Q: Which surface of ThiamineS, from Thermodesulfobacteriota, does this nanobody cover?

The target sequence is MMTITIKLFAQFRIDRFKEEQRSFSAPLTSRQLLGELGIAVEELGVLMINGRHGDVDTLLNDGDSVGIFPLVGGG

The starting nanobody is QVQLVESGGGLVQAGGSLRLSCAASGSISSIYMIGWYRQAPGKERELVAAIFIGLNETYYADSVKGRFTISRDNAKNTVYLQMNSLKPEDTAVYYCAARLGATRKLYWGQGTQVTVSS

Predicted structure:
Amino acid sequence: MMTITIKLFAQFRIDRFKEEQRSFSAPLTSRQLLGELGIAVEELGVLMINGRHGDVDTLLNDGDSVGIFPLVGGG
Amino acid sequence: QVQLVESGGGLVQAGGSLRLSCAASGSISSIYMIGWYRQAPGKERELVAAIFIGLNETYYADSVKGRFTISRDNAKNTVYLQMNSLKPEDTAVYYCAARLGATRKLYWGQGTQVTVSS
């Protein structure tokens, strides 16, 4: 089990949350995390993992802080 | 083709304040994100604070939240980082950086040294 802090921005917060901790079974990729949140990869602008840029194939580790920003603003 | 020029770094006592400035010029209309990274000796460069222009969002690293404030003066195409309650752990070279659209291309400034003494 691993616990990830998830921070959502802009329209990704709508009907979800601003910041939440969730537990997952290892292994977990950022792509799988997006799927759990119902976020299509095509909507992704920036993925931040522990203050550094990541991509959808990045494996997540216990204690990671993940920031997820849409490619474009809600409109 | 974005040029970024930083200023405002220096030596400051712990608990003190500094304000960094980053003047942007060139093809600035396509900037998706602009902000501040820092790199301490022996560590990887990390994003400290950023403005996501089209999203009307800001980002702060957990280590600086509540102490640092990023702001933008659109008339001057300048981004500021107000750094309050500085700690020795904030000692680093601070770089202004901008990302254009979804290309993930980053443009970097020259860097400015911030040194916080106890």

A: It covers a largely hydrophobic patch of strand and loop, formed by target F9, V46, M48 and F69 to V72, with K7, R13, R52 and H53 as polar neighbours. Numbering runs sequentially along each chain, without an antibody scheme. All structures and binding changes here come from computation, not from laboratory measurement.

Q: The first round makes R104→L in the binder's CDR3. What happens?

A: Predicted affinity is about the same. The arginine only grazes target G54 and the leucine finds no lasting partner, so little is exchanged. The starting design stays.

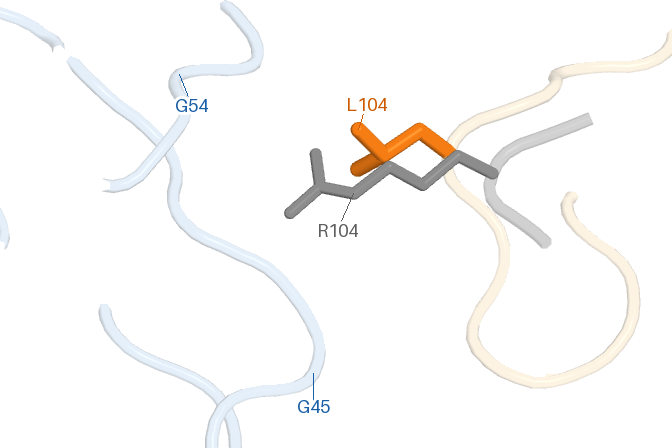
R104→L near target G45 and G54, with the old side chain gray, the new one orange and target residues blue. Only one of the repeated predictions is pictured each time, with dashes for its possible hydrogen bonds; a bond that most other predictions lack is treated as absent in the text.

Q: What about Y32→F in CDR1, with R99→L, A102→R and R104→K in CDR3?

A: The set is disfavored by the calculation and dropped. Binder Y32 lies against target V46 and hydrogen-bonds to the P70 backbone, whereas the three CDR3 residues make little or no contact. Phenylalanine lacks the hydroxyl for that bond, but the variant has no reliable pose, and no single substitution can be blamed.

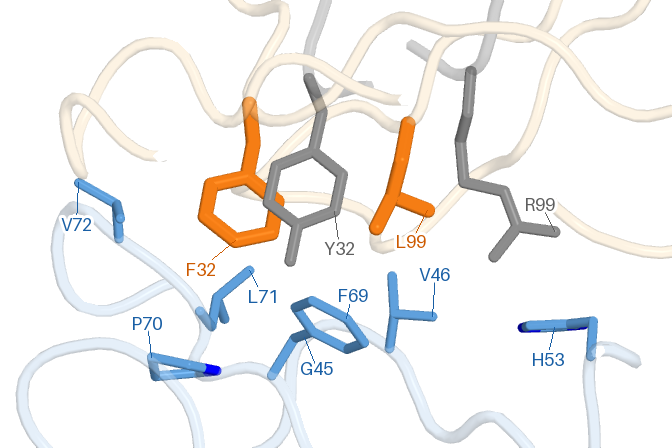
Y32→F and R99→L, with target V46, H53 and P70.

Q: And Y59→R alone, in CDR2?

A: Predicted affinity falls sharply, so tyrosine stays. Its ring rests on target F69, and with arginine the nanobody cannot be placed with confidence. A flexible, charged chain is probably a poor partner for that aromatic surface.

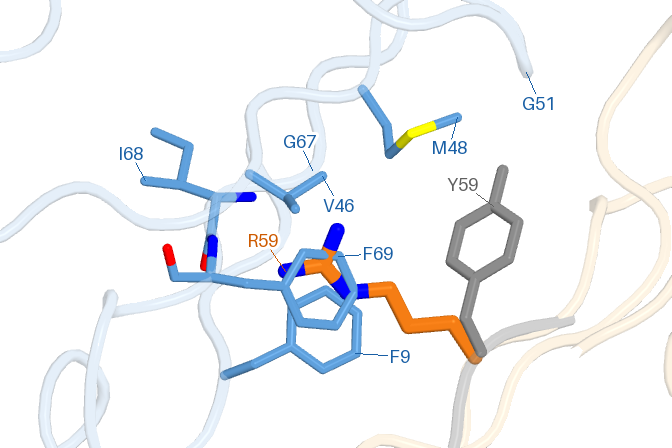
Y59→R laid onto the earlier design's pose, with target F9, M48 and F69.

Q: How does Y59→I fare alongside M33→Y in CDR1 and G54→S in CDR2?

A: It underperforms badly in silico, has no dependable pose and is discarded. In the starting design, binder M33 touches target H53 and binder G54 brushes target G73. Losing the ring against F69 may matter again, though either larger neighbour could also disturb the fit.

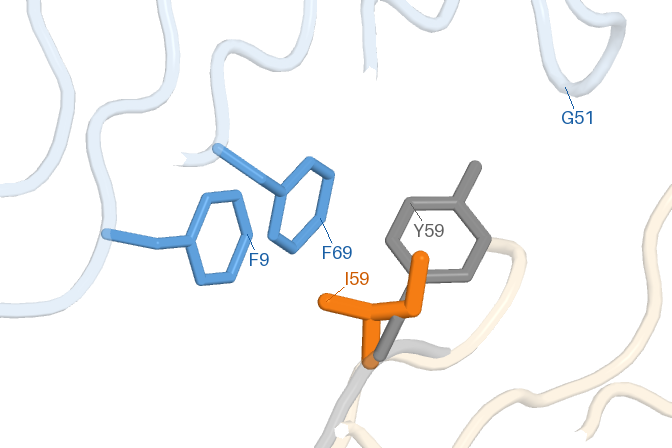
Y59→I, with target F9, G51 and F69.

Q: Next come Y32→L, F52→M, L55→V and E57→Y. What is the result?

A: They are predicted to destabilize the complex greatly, and none is kept. Besides Y32, they replace three CDR2 contacts: F52 on target V46 and F69, L55 on F69, P70 and V72, and E57, which forms a salt bridge with R13. No credible pose remains, perhaps because packing and charge pairing are disrupted together.

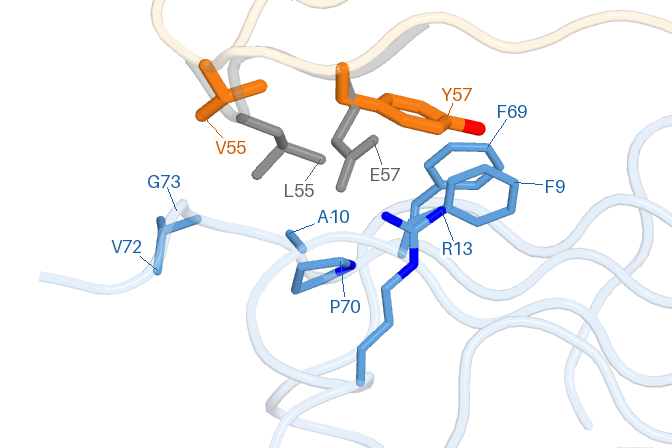
E57→Y and L55→V laid onto the earlier design's pose, with target A10, R13, F69 and V72.

Q: What do Y32→F, F52→V and Y59→M do?

A: Predicted affinity is far lower, and the starting design stands. All three original rings sit on the target's V46 and F69 patch. The variant gives up two rings and a hydroxyl, which plausibly explains its uncertain placement.

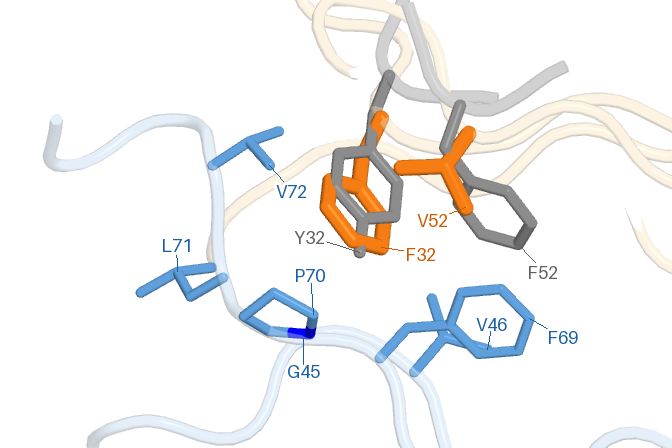
Y32→F and F52→V, with target V46, F69 and P70.

Q: What about I28→T and M33→N in CDR1, with I53→P in CDR2?

A: Predicted affinity rises, making this the best design so far. None of the new residues holds a steady target contact, and position 33 loses its contact with target H53. Elsewhere, binder R104 gains a hydrogen bond to the target G45 backbone. The loops may settle differently, but the direct contacts do not explain the gain.

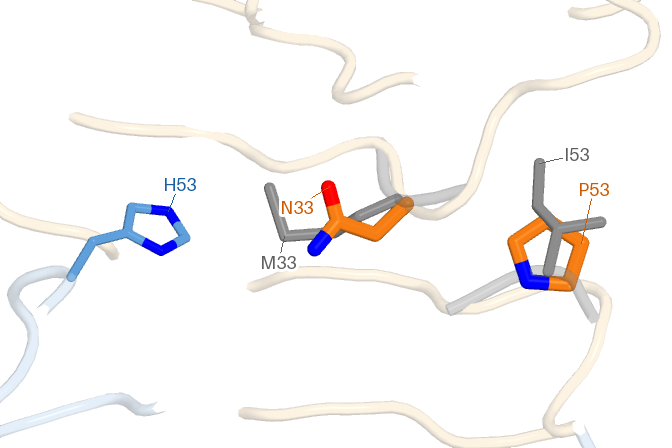
M33→N and I53→P, with target H53.

Q: On that design, how do N56→G, G101→K and R104→L fare?

A: The calculation strongly disfavors them, and they are set aside. Binder N56 in CDR2 and G101 in CDR3 have no stable partners, so the evident cost is R104's bond to target G45. Without a trustworthy pose, the cause stays open.

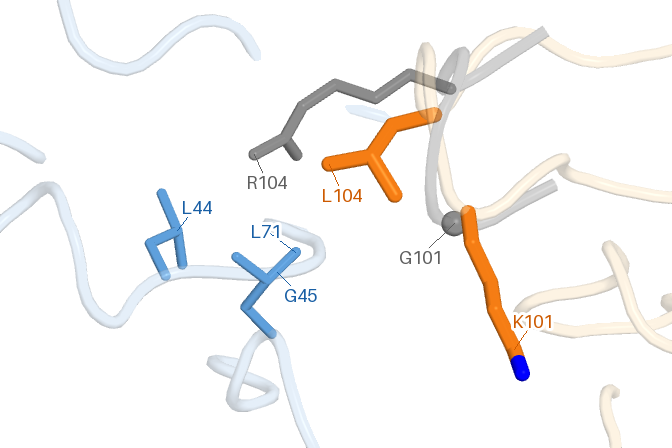
R104→L and G101→K, with target L44, G45 and L71.

Q: And R104→L by itself on this design?

A: Predicted affinity is lower, so arginine remains. Leucine settles against target G45 and L71, but the backbone hydrogen bond goes, and binder F52 loses contact with target V46. Unlike in the first round, the arginine has a bond to lose, which suggests that the effect depends on the surrounding loops.

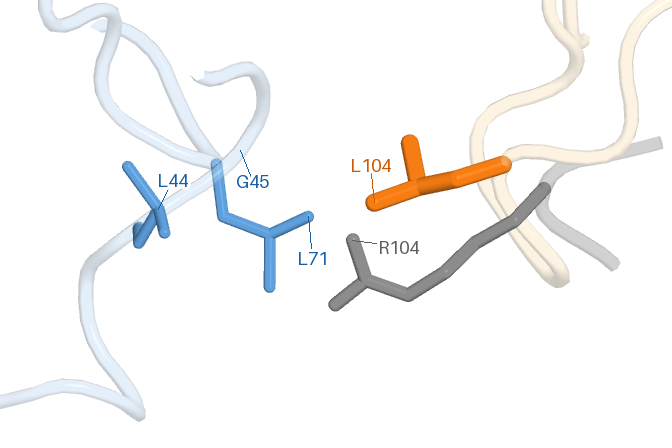
R104→L, with target L44, G45 and L71.

Q: What does R99→M do in CDR3?

A: It is predicted to stabilize the complex and joins the best design so far. Arginine hydrogen-bonds to target H53, while methionine lies against both H53 and V46. An uncharged, flexible side chain seems to suit this edge of the hydrophobic patch better.

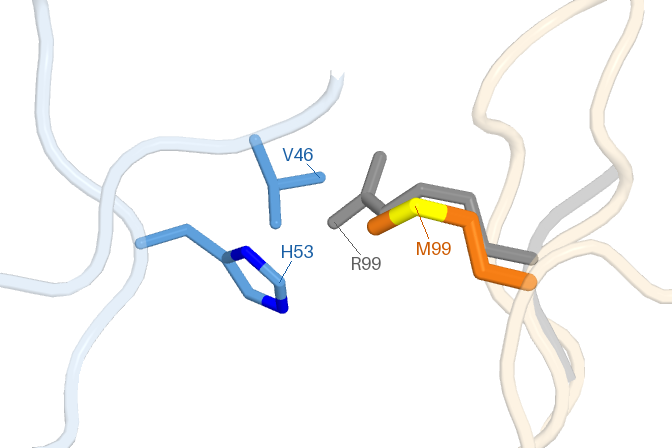
R99→M, with target V46 and H53.

Q: How does Y32→F do alone?

A: It underperforms in silico, and tyrosine is retained. Binder Y32 now contacts target G45, V46 and L71 as well as bonding to the P70 backbone. Phenylalanine keeps G45 and V46 but loses L71 and the bond, so the hydroxyl probably anchors the ring.

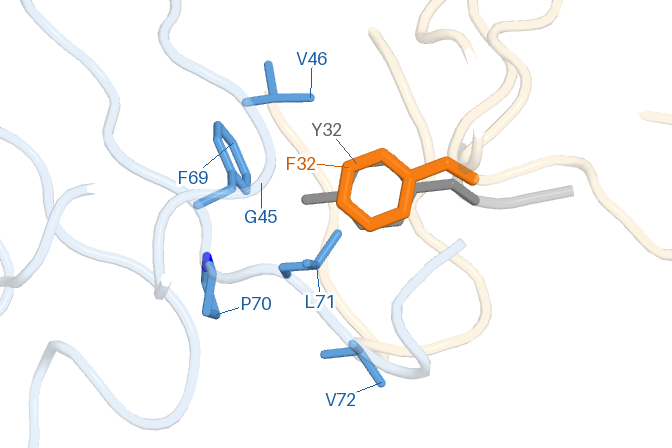
Y32→F, with target G45, V46, P70 and L71.

Q: What about F52→W, G54→T and Y59→F, all in CDR2?

A: Predicted affinity falls steeply, and the set is rejected. Both new rings still meet target F69, but tryptophan loses V46, and threonine loses glycine's light touch on G73. Keeping rings is not enough here. Tryptophan's bulk, the lost glycine flexibility or the missing hydroxyl could each contribute.

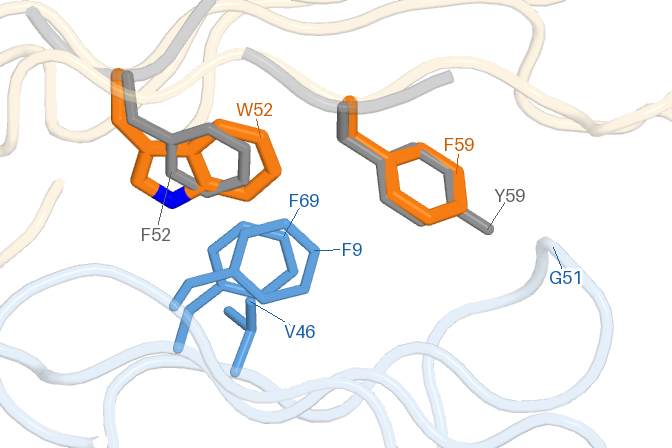
Y59→F and F52→W, with target F9, V46 and F69.

Q: And G101→K alone?

A: Predicted affinity hardly moves, so it is not adopted. Glycine skims target L71 and lysine skims L71 and V72, while binder M99 loses contact with target H53. The position appears to have room for a long side chain without profiting from it.

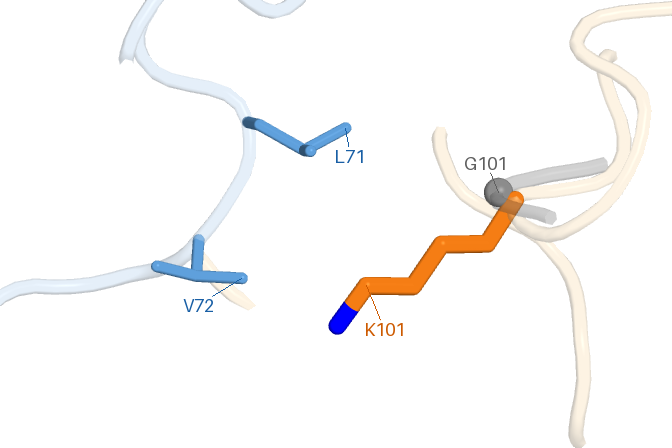
G101→K, with target L71 and V72.

Q: What follows from Y32→L, F52→I, L55→G and Y59→M?

A: The combination is heavily disfavored by the calculation and goes no further. It removes three rings and a leucine that cover target V46 and F69 to V72, and no convincing pose emerges. The replacements probably cannot fill the same space.

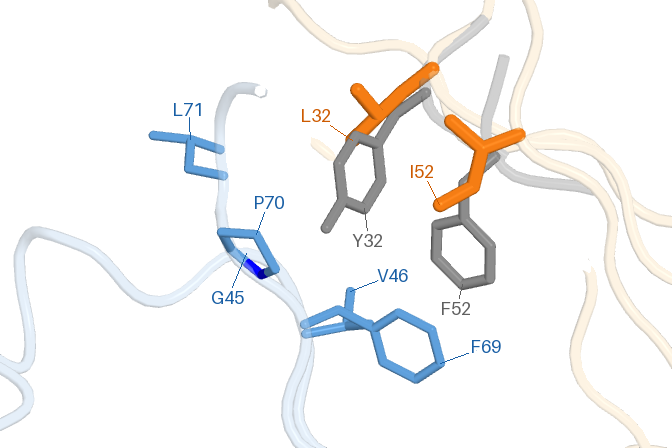
Y32→L and F52→I laid onto the earlier design's pose, with target V46, F69 and P70.

Q: How about N56→G alone?

A: Predicted affinity is essentially unchanged, and asparagine stays. Neither residue engages the target steadily, which fits a position outside the interface.

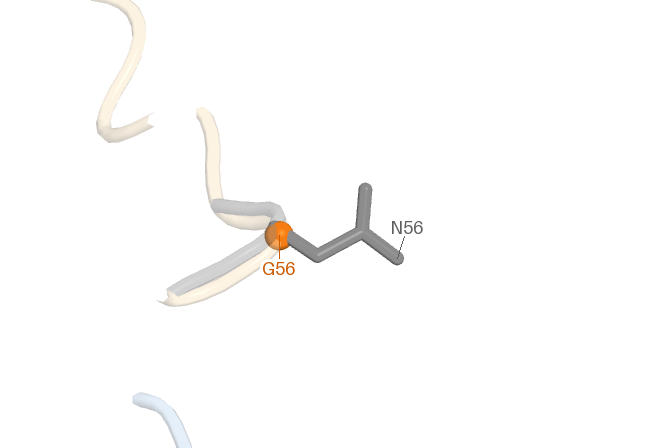
N56→G, with no target residue close enough to be drawn.

Q: What happens with N33→L, G101→K, R104→L and K105→R together?

A: Predicted affinity is higher, and all four enter the best design so far. Binder L104 rests on target L71, replacing arginine's hydrogen bonds to the L44 and G45 backbone. Binder L33 grazes target H53 instead of V46, K101 brushes L71 and V72, R105 has no steady partner, and M99 loses H53. These contacts do not clearly explain the gain. Neither G101→K nor R104→L helps alone in earlier designs, so the credit belongs to the set.

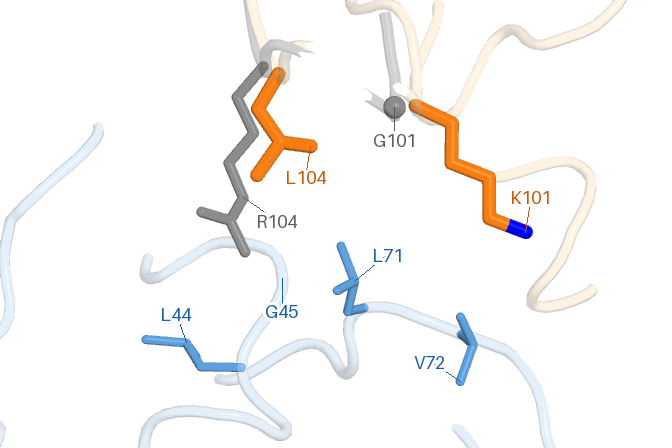
R104→L and G101→K, with target L44, G45, L71 and V72.

Q: What does E57→D do?

A: Predicted affinity falls, so glutamate stays. Aspartate preserves the salt bridge with target R13 and the hydrogen bond to the A10 backbone, but no longer lies against F9 and A10. Binder L55 picks up contact with A10, apparently too little to compensate. Glutamate's extra methylene seems to matter even when the charge is conserved.

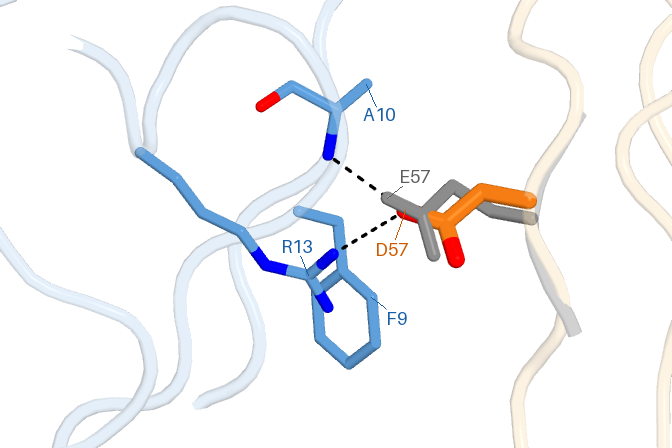
E57→D, with target F9, A10 and R13.

Q: And Y32→I?

A: It is predicted to destabilize the complex severely and is not kept. Isoleucine offers neither the ring that covers target G45, V46 and L71 nor the hydroxyl that reaches P70, and the pose becomes unreliable. Since phenylalanine costs less, both features probably contribute.

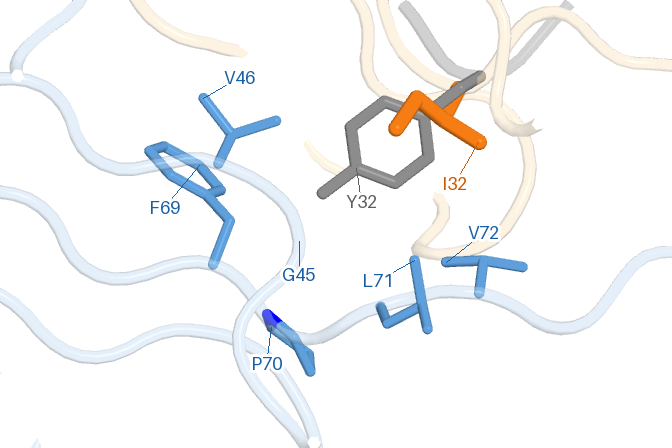
Y32→I, with target G45, V46, P70 and L71.

Q: Which design is best overall?

A: The one carrying I28→T, M33→L, I53→P, R99→M, G101→K, R104→L and K105→R relative to the start. Its predicted affinity is far higher, though the modelled interface is only moderately confident.

Its sequence is QVQLVESGGGLVQAGGSLRLSCAASGSTSSIYLIGWYRQAPGKERELVAAIFPGLNETYYADSVKGRFTISRDNAKNTVYLQMNSLKPEDTAVYYCAAMLKATLRLYWGQGTQVTVSS

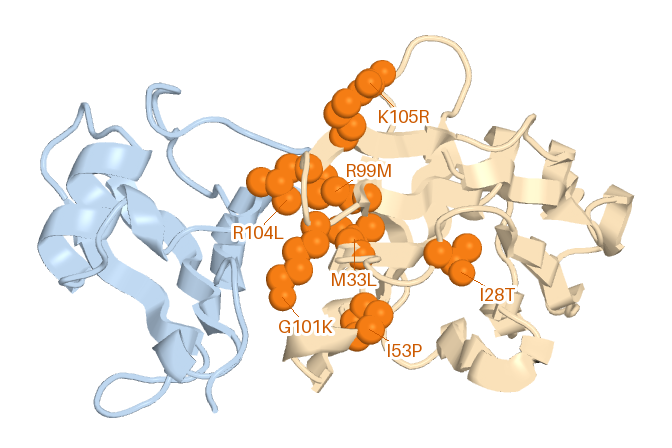
The final complex, with the target pale blue, the binder pale orange and side chains that differ from the start as orange spheres.

Q: What does this target want from a binder?

A: The predictions favor a close-fitting hydrophobic cover for target V46 and F69 to V72, from binder Y32, F52, L55 and Y59, with Y32's hydroxyl bonded to the P70 backbone. They favor methionine over arginine at 99, beside V46, and glutamate over aspartate at 57, reaching across F9 and A10 to R13. Leucine at 104 meets L71 but is favored only in combination.

Other modelled contacts are never varied. Binder Y37 and L106 meet target H53, E44 pairs with R52, L47 lies on M48 and bonds to the G51 backbone, and D62 pairs with K7, although binder K65 puts a like charge nearby.

The predictions argue against removing Y32's ring or hydroxyl, putting arginine at 59, shortening E57, or replacing several of the central hydrophobic residues at once.